Side-chain changes in a minibinder against a PqqD family protein

The target was a PqqD family protein, and the starting design was a 65-residue minibinder. All structures and binding outcomes were computed, not measured in the lab.

Target sequence: MNDKNYQKKKNLKQRNMESKLLLYDLDKGSLIELNNSAKYIWSKIEDKTMDDLINDYAEHYGIEHEIAVIDVITVTDELIKNGFITEM

Starting design: SIKVYKFKDAKDLEETFNVTEKQAKAILKEKAKPNPDAKKVYDMLKKAGVSEHAILLIVFALFIN

Modelled complex:
């Protein structure tokens, strides 16, 4: 049971592009590019627990739960590693 | 699906975008001006053969509010 909630870092710049979302951390001077699936996760990450996010992602993309777990965890781990989200 | 780029100092720019130290310092010098001219940086980097994608990231990160 993944009951974690995440909070987006403050002081970010965002730019929505056709196939990606750019996030720039004004404090660290680092930029991350999110493809469409990572962008979907980003849009929902403050509103859902990890379990709910995984289930929503799997339903949205019509994929198996195990695949959705890998995708969502990979994206959230990278966002944490680079300081774009923090665990609450 | 996730790519990370760093812009904190000249070394970050050199390593991330494979630009020269002179080019990296010129980018940061323009950024520090009271009225930065993003087109000047764009033109310099394009003339130097820097990819359109790299220039877009630099301009977005350092020159667009």
């Amino acid at each position: 049971m993944n009951d974690k909630n995440y909070q987006k870092k403050k002081n970010l710049k965002q730019r929505n592009m056709e196939s990606k979302l750019l996030l720039y951390d004004l404090d660290k001077g680092s930029l991350i590019e999110l493809n469409n699936s990572a962008k979907y996760i980003w849009s929902k990450i403050e509103d859902k627990t990890m379990d709910d996010l995984i289930n929503d992602y799997a339903e949205h993309y019509g994929i198996e739960h195990e695949i959705a777990v890998i995708d969502v965890i990979t994206v959230t781990d990278e966002l944490i590693k680079n300081g774009f989200i923090t665990e609450m | 699906s996730i790519k990370v780029y760093k812009f904190k100092d000249a070394k970050d720019l050199e390593e991330t975008f494979n630009v020269t130290e002179k080019q990296a310092k010129a980018i940061l010098k323009e950024k520090a001006k009271p009225n930065p001219d993003a087109k000047k940086v764009y033109d310099m980097l394009k003339k130097a053969g820097v990819s359109e994608h790299a220039i877009l990231l630099i301009v977005f990160a350092l020159f667009i509010n």

Target residues are labeled as such below, and all others belong to the binder. The binder's first strand paired with a target strand, with backbone hydrogen bonds from K3 to target E33 and from Y5 to target L31. S1 and F7 extended the pairing to target N35 and G29. I2 lay against target I32, L34, V75 and E78, and V4 against target I32. From helix 4, L56 touched target M17, while L57, F60 and A61 covered a patch formed by target L22, Y24 and L31. Y5 and H53 both hydrogen-bonded to target E33, and the backbones of F60, A61 and I64 to target K13.

Each variant was made from, and compared with, the best design so far, called the template.

1. K3Q with V4T was predicted to weaken binding. Both strand residues kept their contacts, Q3 pairing with target E33 and T4 resting on target I32. The pair removed a positive charge and added a hydroxyl beside a nonpolar residue, but the contacts showed no clear reason for the loss.

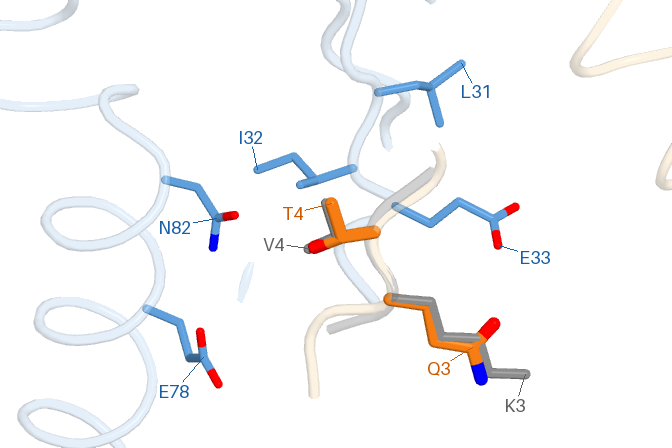
V4T and K3Q near target I32 and E33, with old side chains in gray, new ones in orange and target residues in blue. Only one of the repeated predictions is pictured each time, with dashes for its possible hydrogen bonds; the description keeps to bonds found in a majority of the models.

2. A61I was disfavored by the calculation. In helix 4, alanine had sat against target Y24, whereas isoleucine only grazed target Y24 and L31. Both it and F60 lost their backbone hydrogen bonds to target K13. The bulkier, branched side chain probably kept this end of the helix from seating closely.

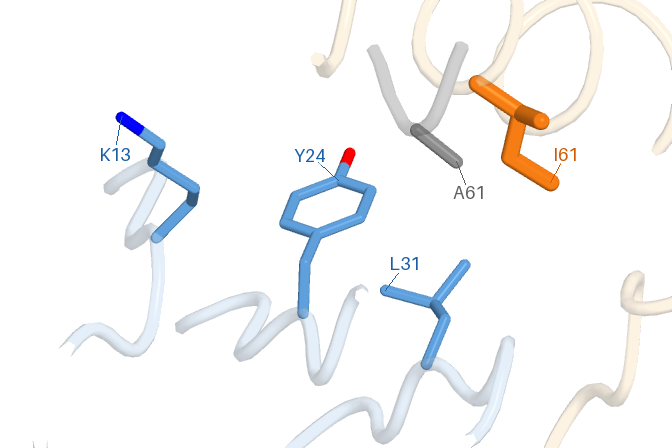
A61I with target K13, Y24 and L31.

3. S1A with Y5H gave a large predicted loss. A1 kept its backbone bond to target N35 but no longer packed against it. H5 reproduced the tyrosine's contacts with target L31 and E33. Histidine offers a smaller, more polar ring, but such similar contacts did not explain so large a drop.

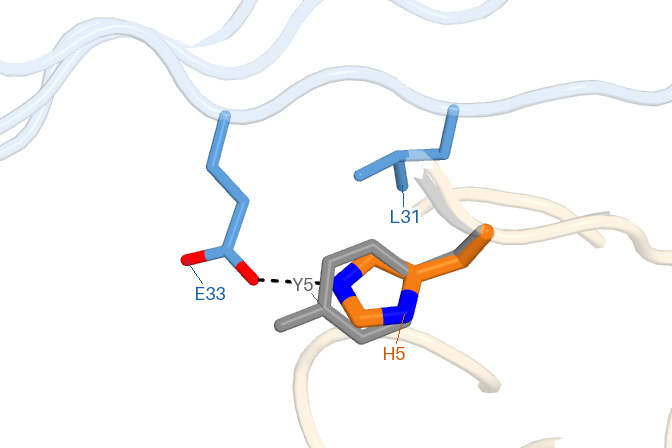
Y5H with target L31 and E33.

4. The combination of K8S, L57E and I64L was predicted to impair binding severely. The model could not place this variant with confidence. K8 had been peripheral, and I64 had bonded through its backbone. L57E was the likeliest cause, since it put a negative charge on the hydrophobic target L22 and L31, near the acidic target E33.

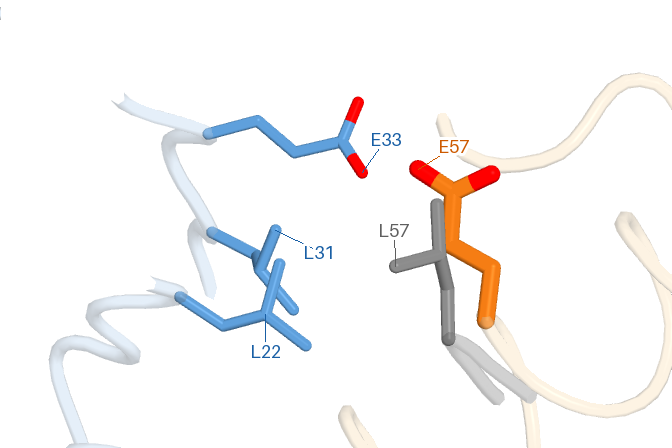
L57E, laid onto the template's pose, with target L22, L31 and E33.

5. F7G made a much poorer predicted binder. No reliable binding pose remained. The phenylalanine, in the loop after the first strand, had covered target Y24, G29 and L31. Glycine removes that nonpolar surface and loosens the backbone, which may also have undermined the hydrogen bond to target G29.

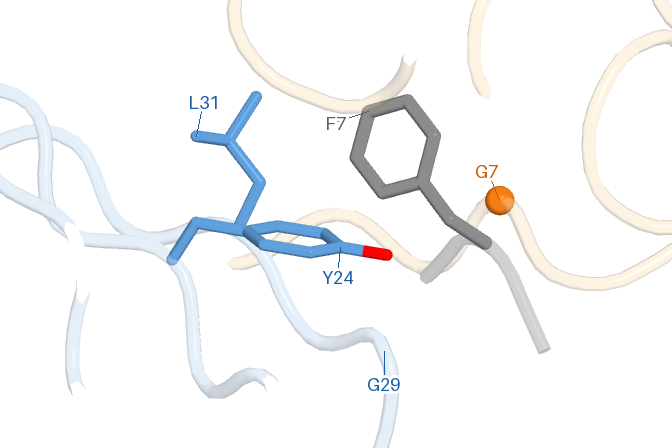
F7G with target Y24, G29 and L31.

6. V4L with F7L was predicted to improve binding. L4 kept contact with target I32 and also reached target N82. L7 no longer packed against target G29 but retained the backbone bond to it and still covered target Y24 and L31. An aromatic ring was evidently unnecessary there, although neither substitution could be credited alone. This variant became the template.

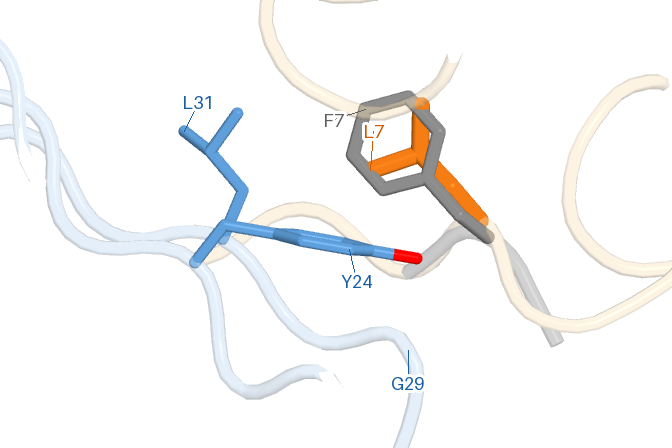
F7L with target Y24, G29 and L31.

7. The calculation strongly disfavored L4F, Y5V and L57Y together. It gave no dependable pose, so any explanation rests on the old contacts. Valine could not supply the side-chain hydrogen bond from Y5 to target E33, and tyrosine may have crowded the site L57 filled against target L22 and L31. Phenylalanine also added bulk beside target I32 and N82.

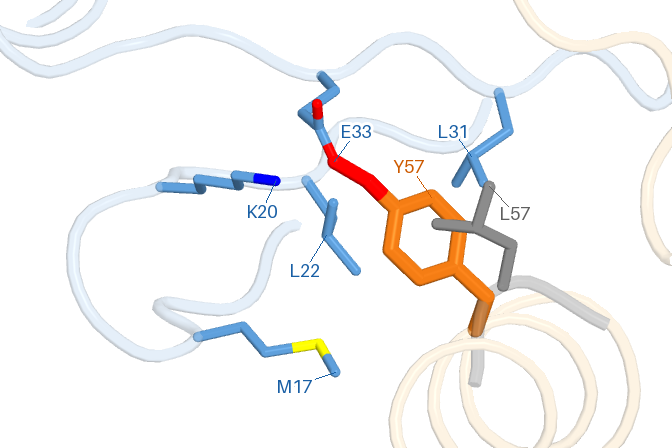
L57Y with target M17, K20, L22, L31 and E33.

8. T16H produced a predicted gain. This position lies in helix 1, and neither threonine nor histidine made lasting contact with the target. An indirect effect on the binder's fold was possible, but the interface offered no explanation. The substitution was carried forward in the template.

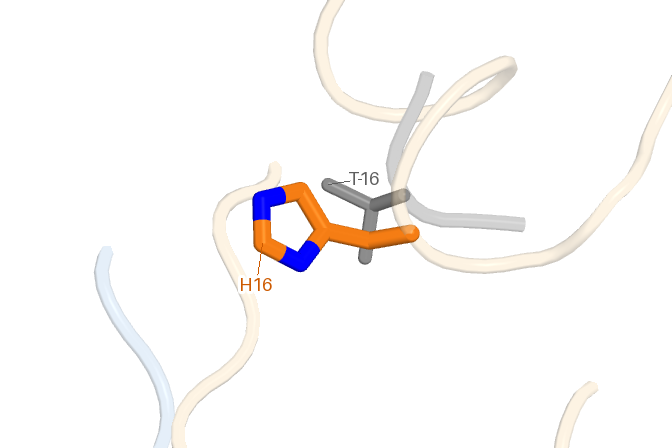
T16H, with no target residue close enough to be shown.

9. L7I was predicted to weaken binding greatly. Isoleucine kept its contacts with target G29 and L31, but exchanged packing on target Y24 for a backbone hydrogen bond. New polar contacts from K6 to target S30 and from K8 to target D27 did not compensate. Isoleucine branches closer to the backbone than leucine or phenylalanine, which may have prevented it from covering target Y24 and L31 at once.

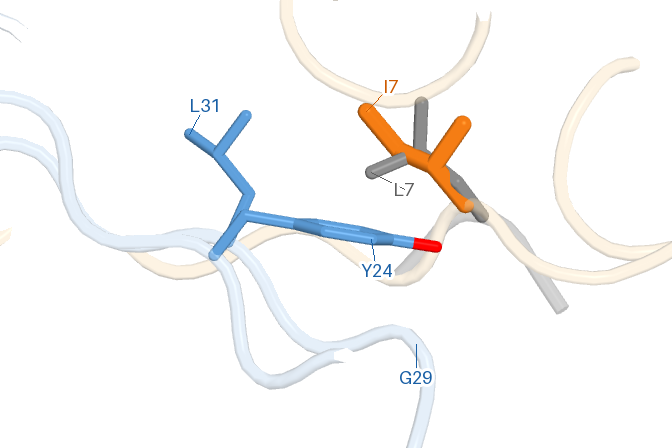
L7I with target Y24, G29 and L31.

10. I2L, K3R and L4V together made a better predicted binder. L2 stayed on target I32 and L34 but touched target E78 in place of target V75 and L79. R3 kept the backbone pairing with target E33, and the restored V4 met target I32 and N82. S1 lost its hydrogen bonds to target N35. These shifts did not single out a cause, and all three substitutions entered the template.

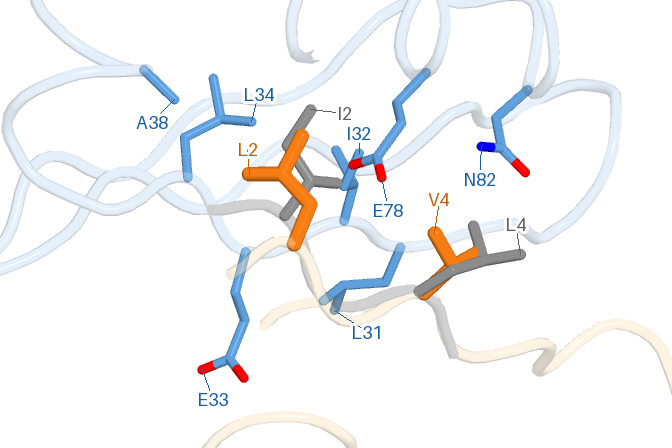
I2L and L4V with target residues including I32, L34, E78 and N82.

11. L57T with L62F was predicted to impair binding. T57 still touched target L22 but lost target L31 and E33, while F62 remained as marginal as the leucine had been. L7 also stopped packing on target Y24 and L31. The shorter, more polar threonine probably left this hydrophobic patch poorly covered.

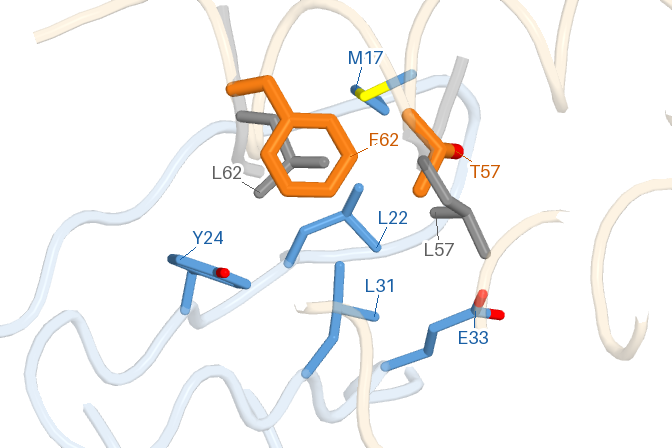
L57T and L62F with target M17, L22, Y24, L31 and E33.

12. V4S left predicted binding about the same. Serine still touched target I32, though it lost target N82, and L2 lost target E78. This strand position therefore seemed to depend little on a hydrophobic side chain. The template kept its valine.

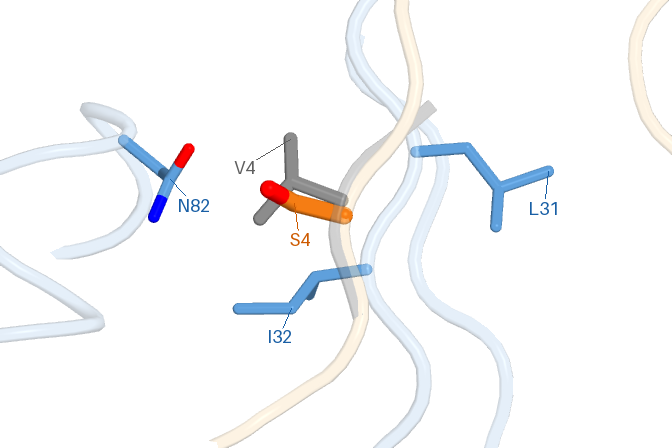
V4S with target L31, I32 and N82.

13. Y5T with L7T brought a large predicted loss. T5 stayed on target L31 but no longer reached target E33, and R3 lost its backbone bond to that residue. T7 formed new hydrogen bonds to target Y24 and G29 but lost target L31. The short polar side chains apparently could not replace the reach of tyrosine and the nonpolar bulk of leucine.

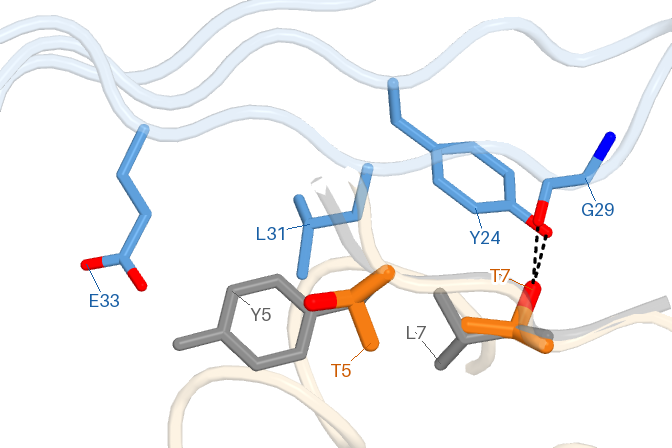
Y5T and L7T with target Y24, G29, L31 and E33.

14. V4I, L57S and A61H together were strongly disfavored by the calculation. The variant's placement on the target was uncertain. V4I was chemically conservative, whereas serine removed most of the side chain covering target L22 and L31, and histidine added a ring where alanine had fitted against target Y24. Either helix substitution could have been responsible.

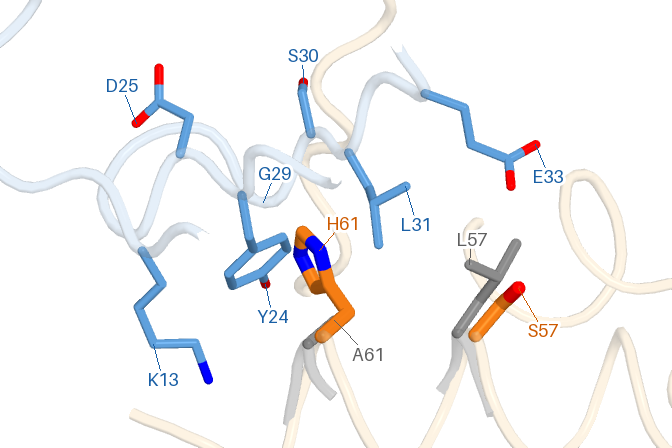
A61H and L57S, laid onto the template's pose, with target residues including K13, Y24, L31 and E33.

15. Combining L2I, H53K and F60L gave a far poorer predicted binder. I2 added contacts with target V75 and L79. K53 formed a salt bridge with target E33 but sat near the like-charged target K20, and Y5 lost its hydrogen bond to target E33. L60 packed only on target R15 and L22, giving up target K13, Q14, Y24 and L31. Charge repulsion and reduced coverage may both have outweighed the additions.

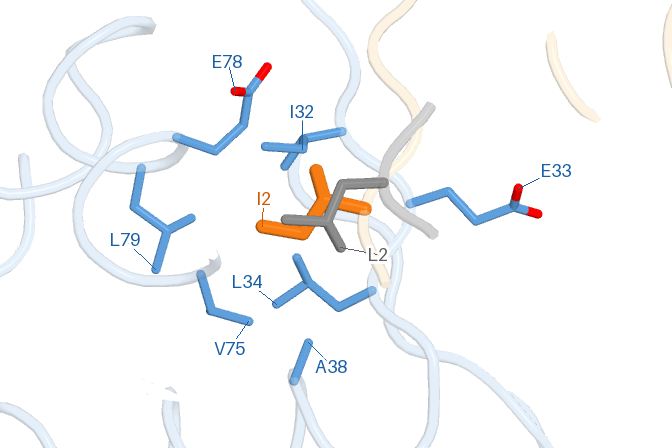
L2I with target residues including I32, L34, V75, E78 and L79.

16. L2A, F60L and N65D together were predicted to weaken binding. A2 lost target L34, and the packing of L60 shrank to target L22 alone. The terminal D65 gained a backbone hydrogen bond to target R15. That bond probably could not make up for the smaller hydrophobic side chains at both ends of the interface.

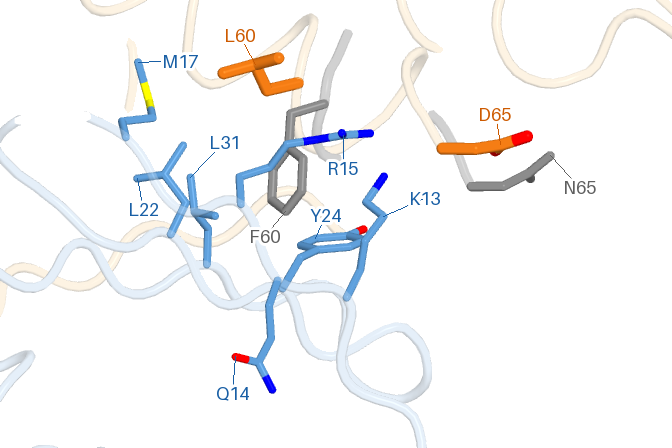
F60L and N65D with target residues including K13, R15, L22, Y24 and L31.

17. L2I with K6P resulted in a predicted loss. I2 exchanged target E78 for target V75 and L79, and S1 regained its bonds to target N35. P6 hardly touched the target, but its neighbor L7 stopped packing on target Y24 and L31. Proline restricts the backbone and lacks an amide hydrogen, so it may have distorted the end of the strand.

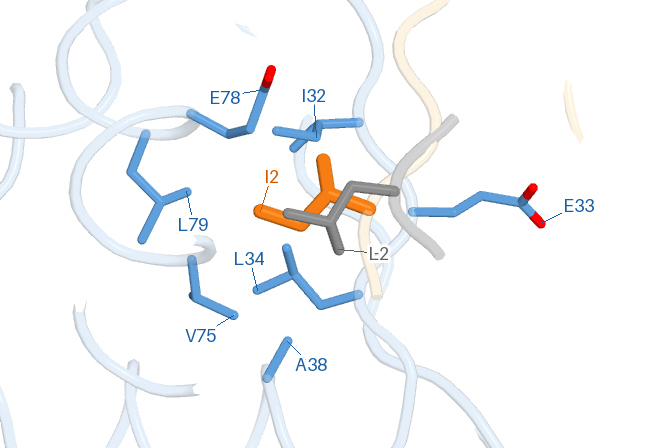
L2I with target residues including I32, L34, V75, E78 and L79.

18. I64L made no appreciable difference to predicted binding. Both residues hydrogen-bonded to target K13 through the backbone, an interaction that need not depend on side-chain branching. This suggested that I64L had contributed little to the loss in variant 4. The template was unchanged.

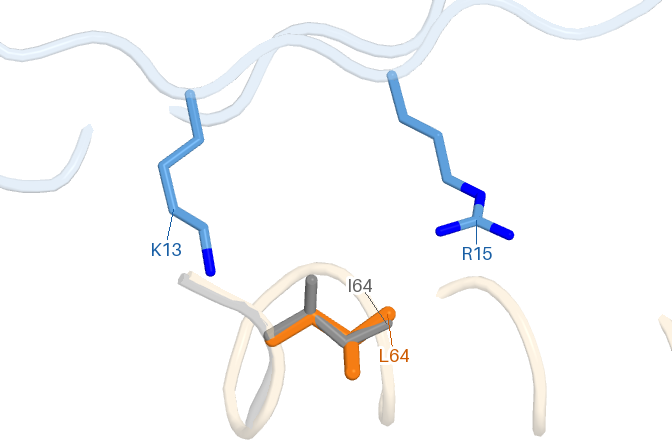
I64L with target K13 and R15.

19. S1Q, F60L and A61I together were predicted to impair binding sharply. Q1 only brushed target T74. L60 lost all of the phenylalanine's contacts and touched target M17 instead, while I61 kept the bond to target K13 and spread over target L22, Y24 and L31. The helix seemed to have shifted, with isoleucine a poor replacement for the ring on that patch.

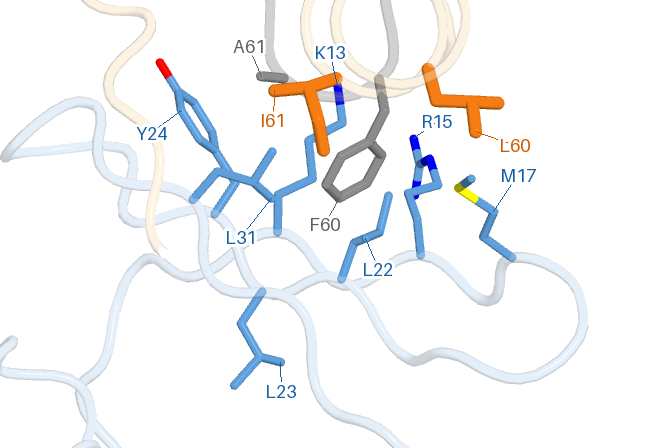
F60L and A61I with target residues including K13, M17, L22, Y24 and L31.

The best design overall was variant 10, which differed from the start by I2L, K3R, F7L and T16H. It was a far better predicted binder, and its interface was modelled with confidence.

Final design: SLRVYKLKDAKDLEEHFNVTEKQAKAILKEKAKPNPDAKKVYDMLKKAGVSEHAILLIVFALFIN

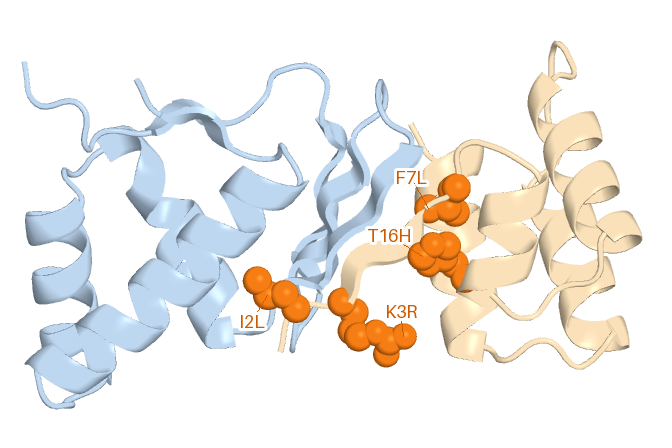
The final complex, with the target in pale blue, the binder in pale orange and the side chains that differ from the start as orange spheres.

The predictions favored a binder that paired its backbone with target G29, L31 and E33 and covered the hydrophobic patch of target L22, Y24 and L31. The patch was best served by leucine at positions 7 and 57, phenylalanine at 60 and a small alanine at 61, with the backbone at 60, 61 and 64 bonded to target K13. Y5 and H53 supplied hydrogen bonds to target E33, and L2 lay against target I32 and L34. Serine at 4 and leucine at 64 were tolerated, and H16 was favored without a visible contact.

The clearest things to avoid, each tested alone, were glycine or isoleucine at 7 and isoleucine at 61. Variants that replaced Y5, L57 or F60, or introduced P6 or K53, were all disfavored too, though always in combination with other substitutions. Extra polar contacts did not rescue predicted binding when coverage of the hydrophobic patch was lost.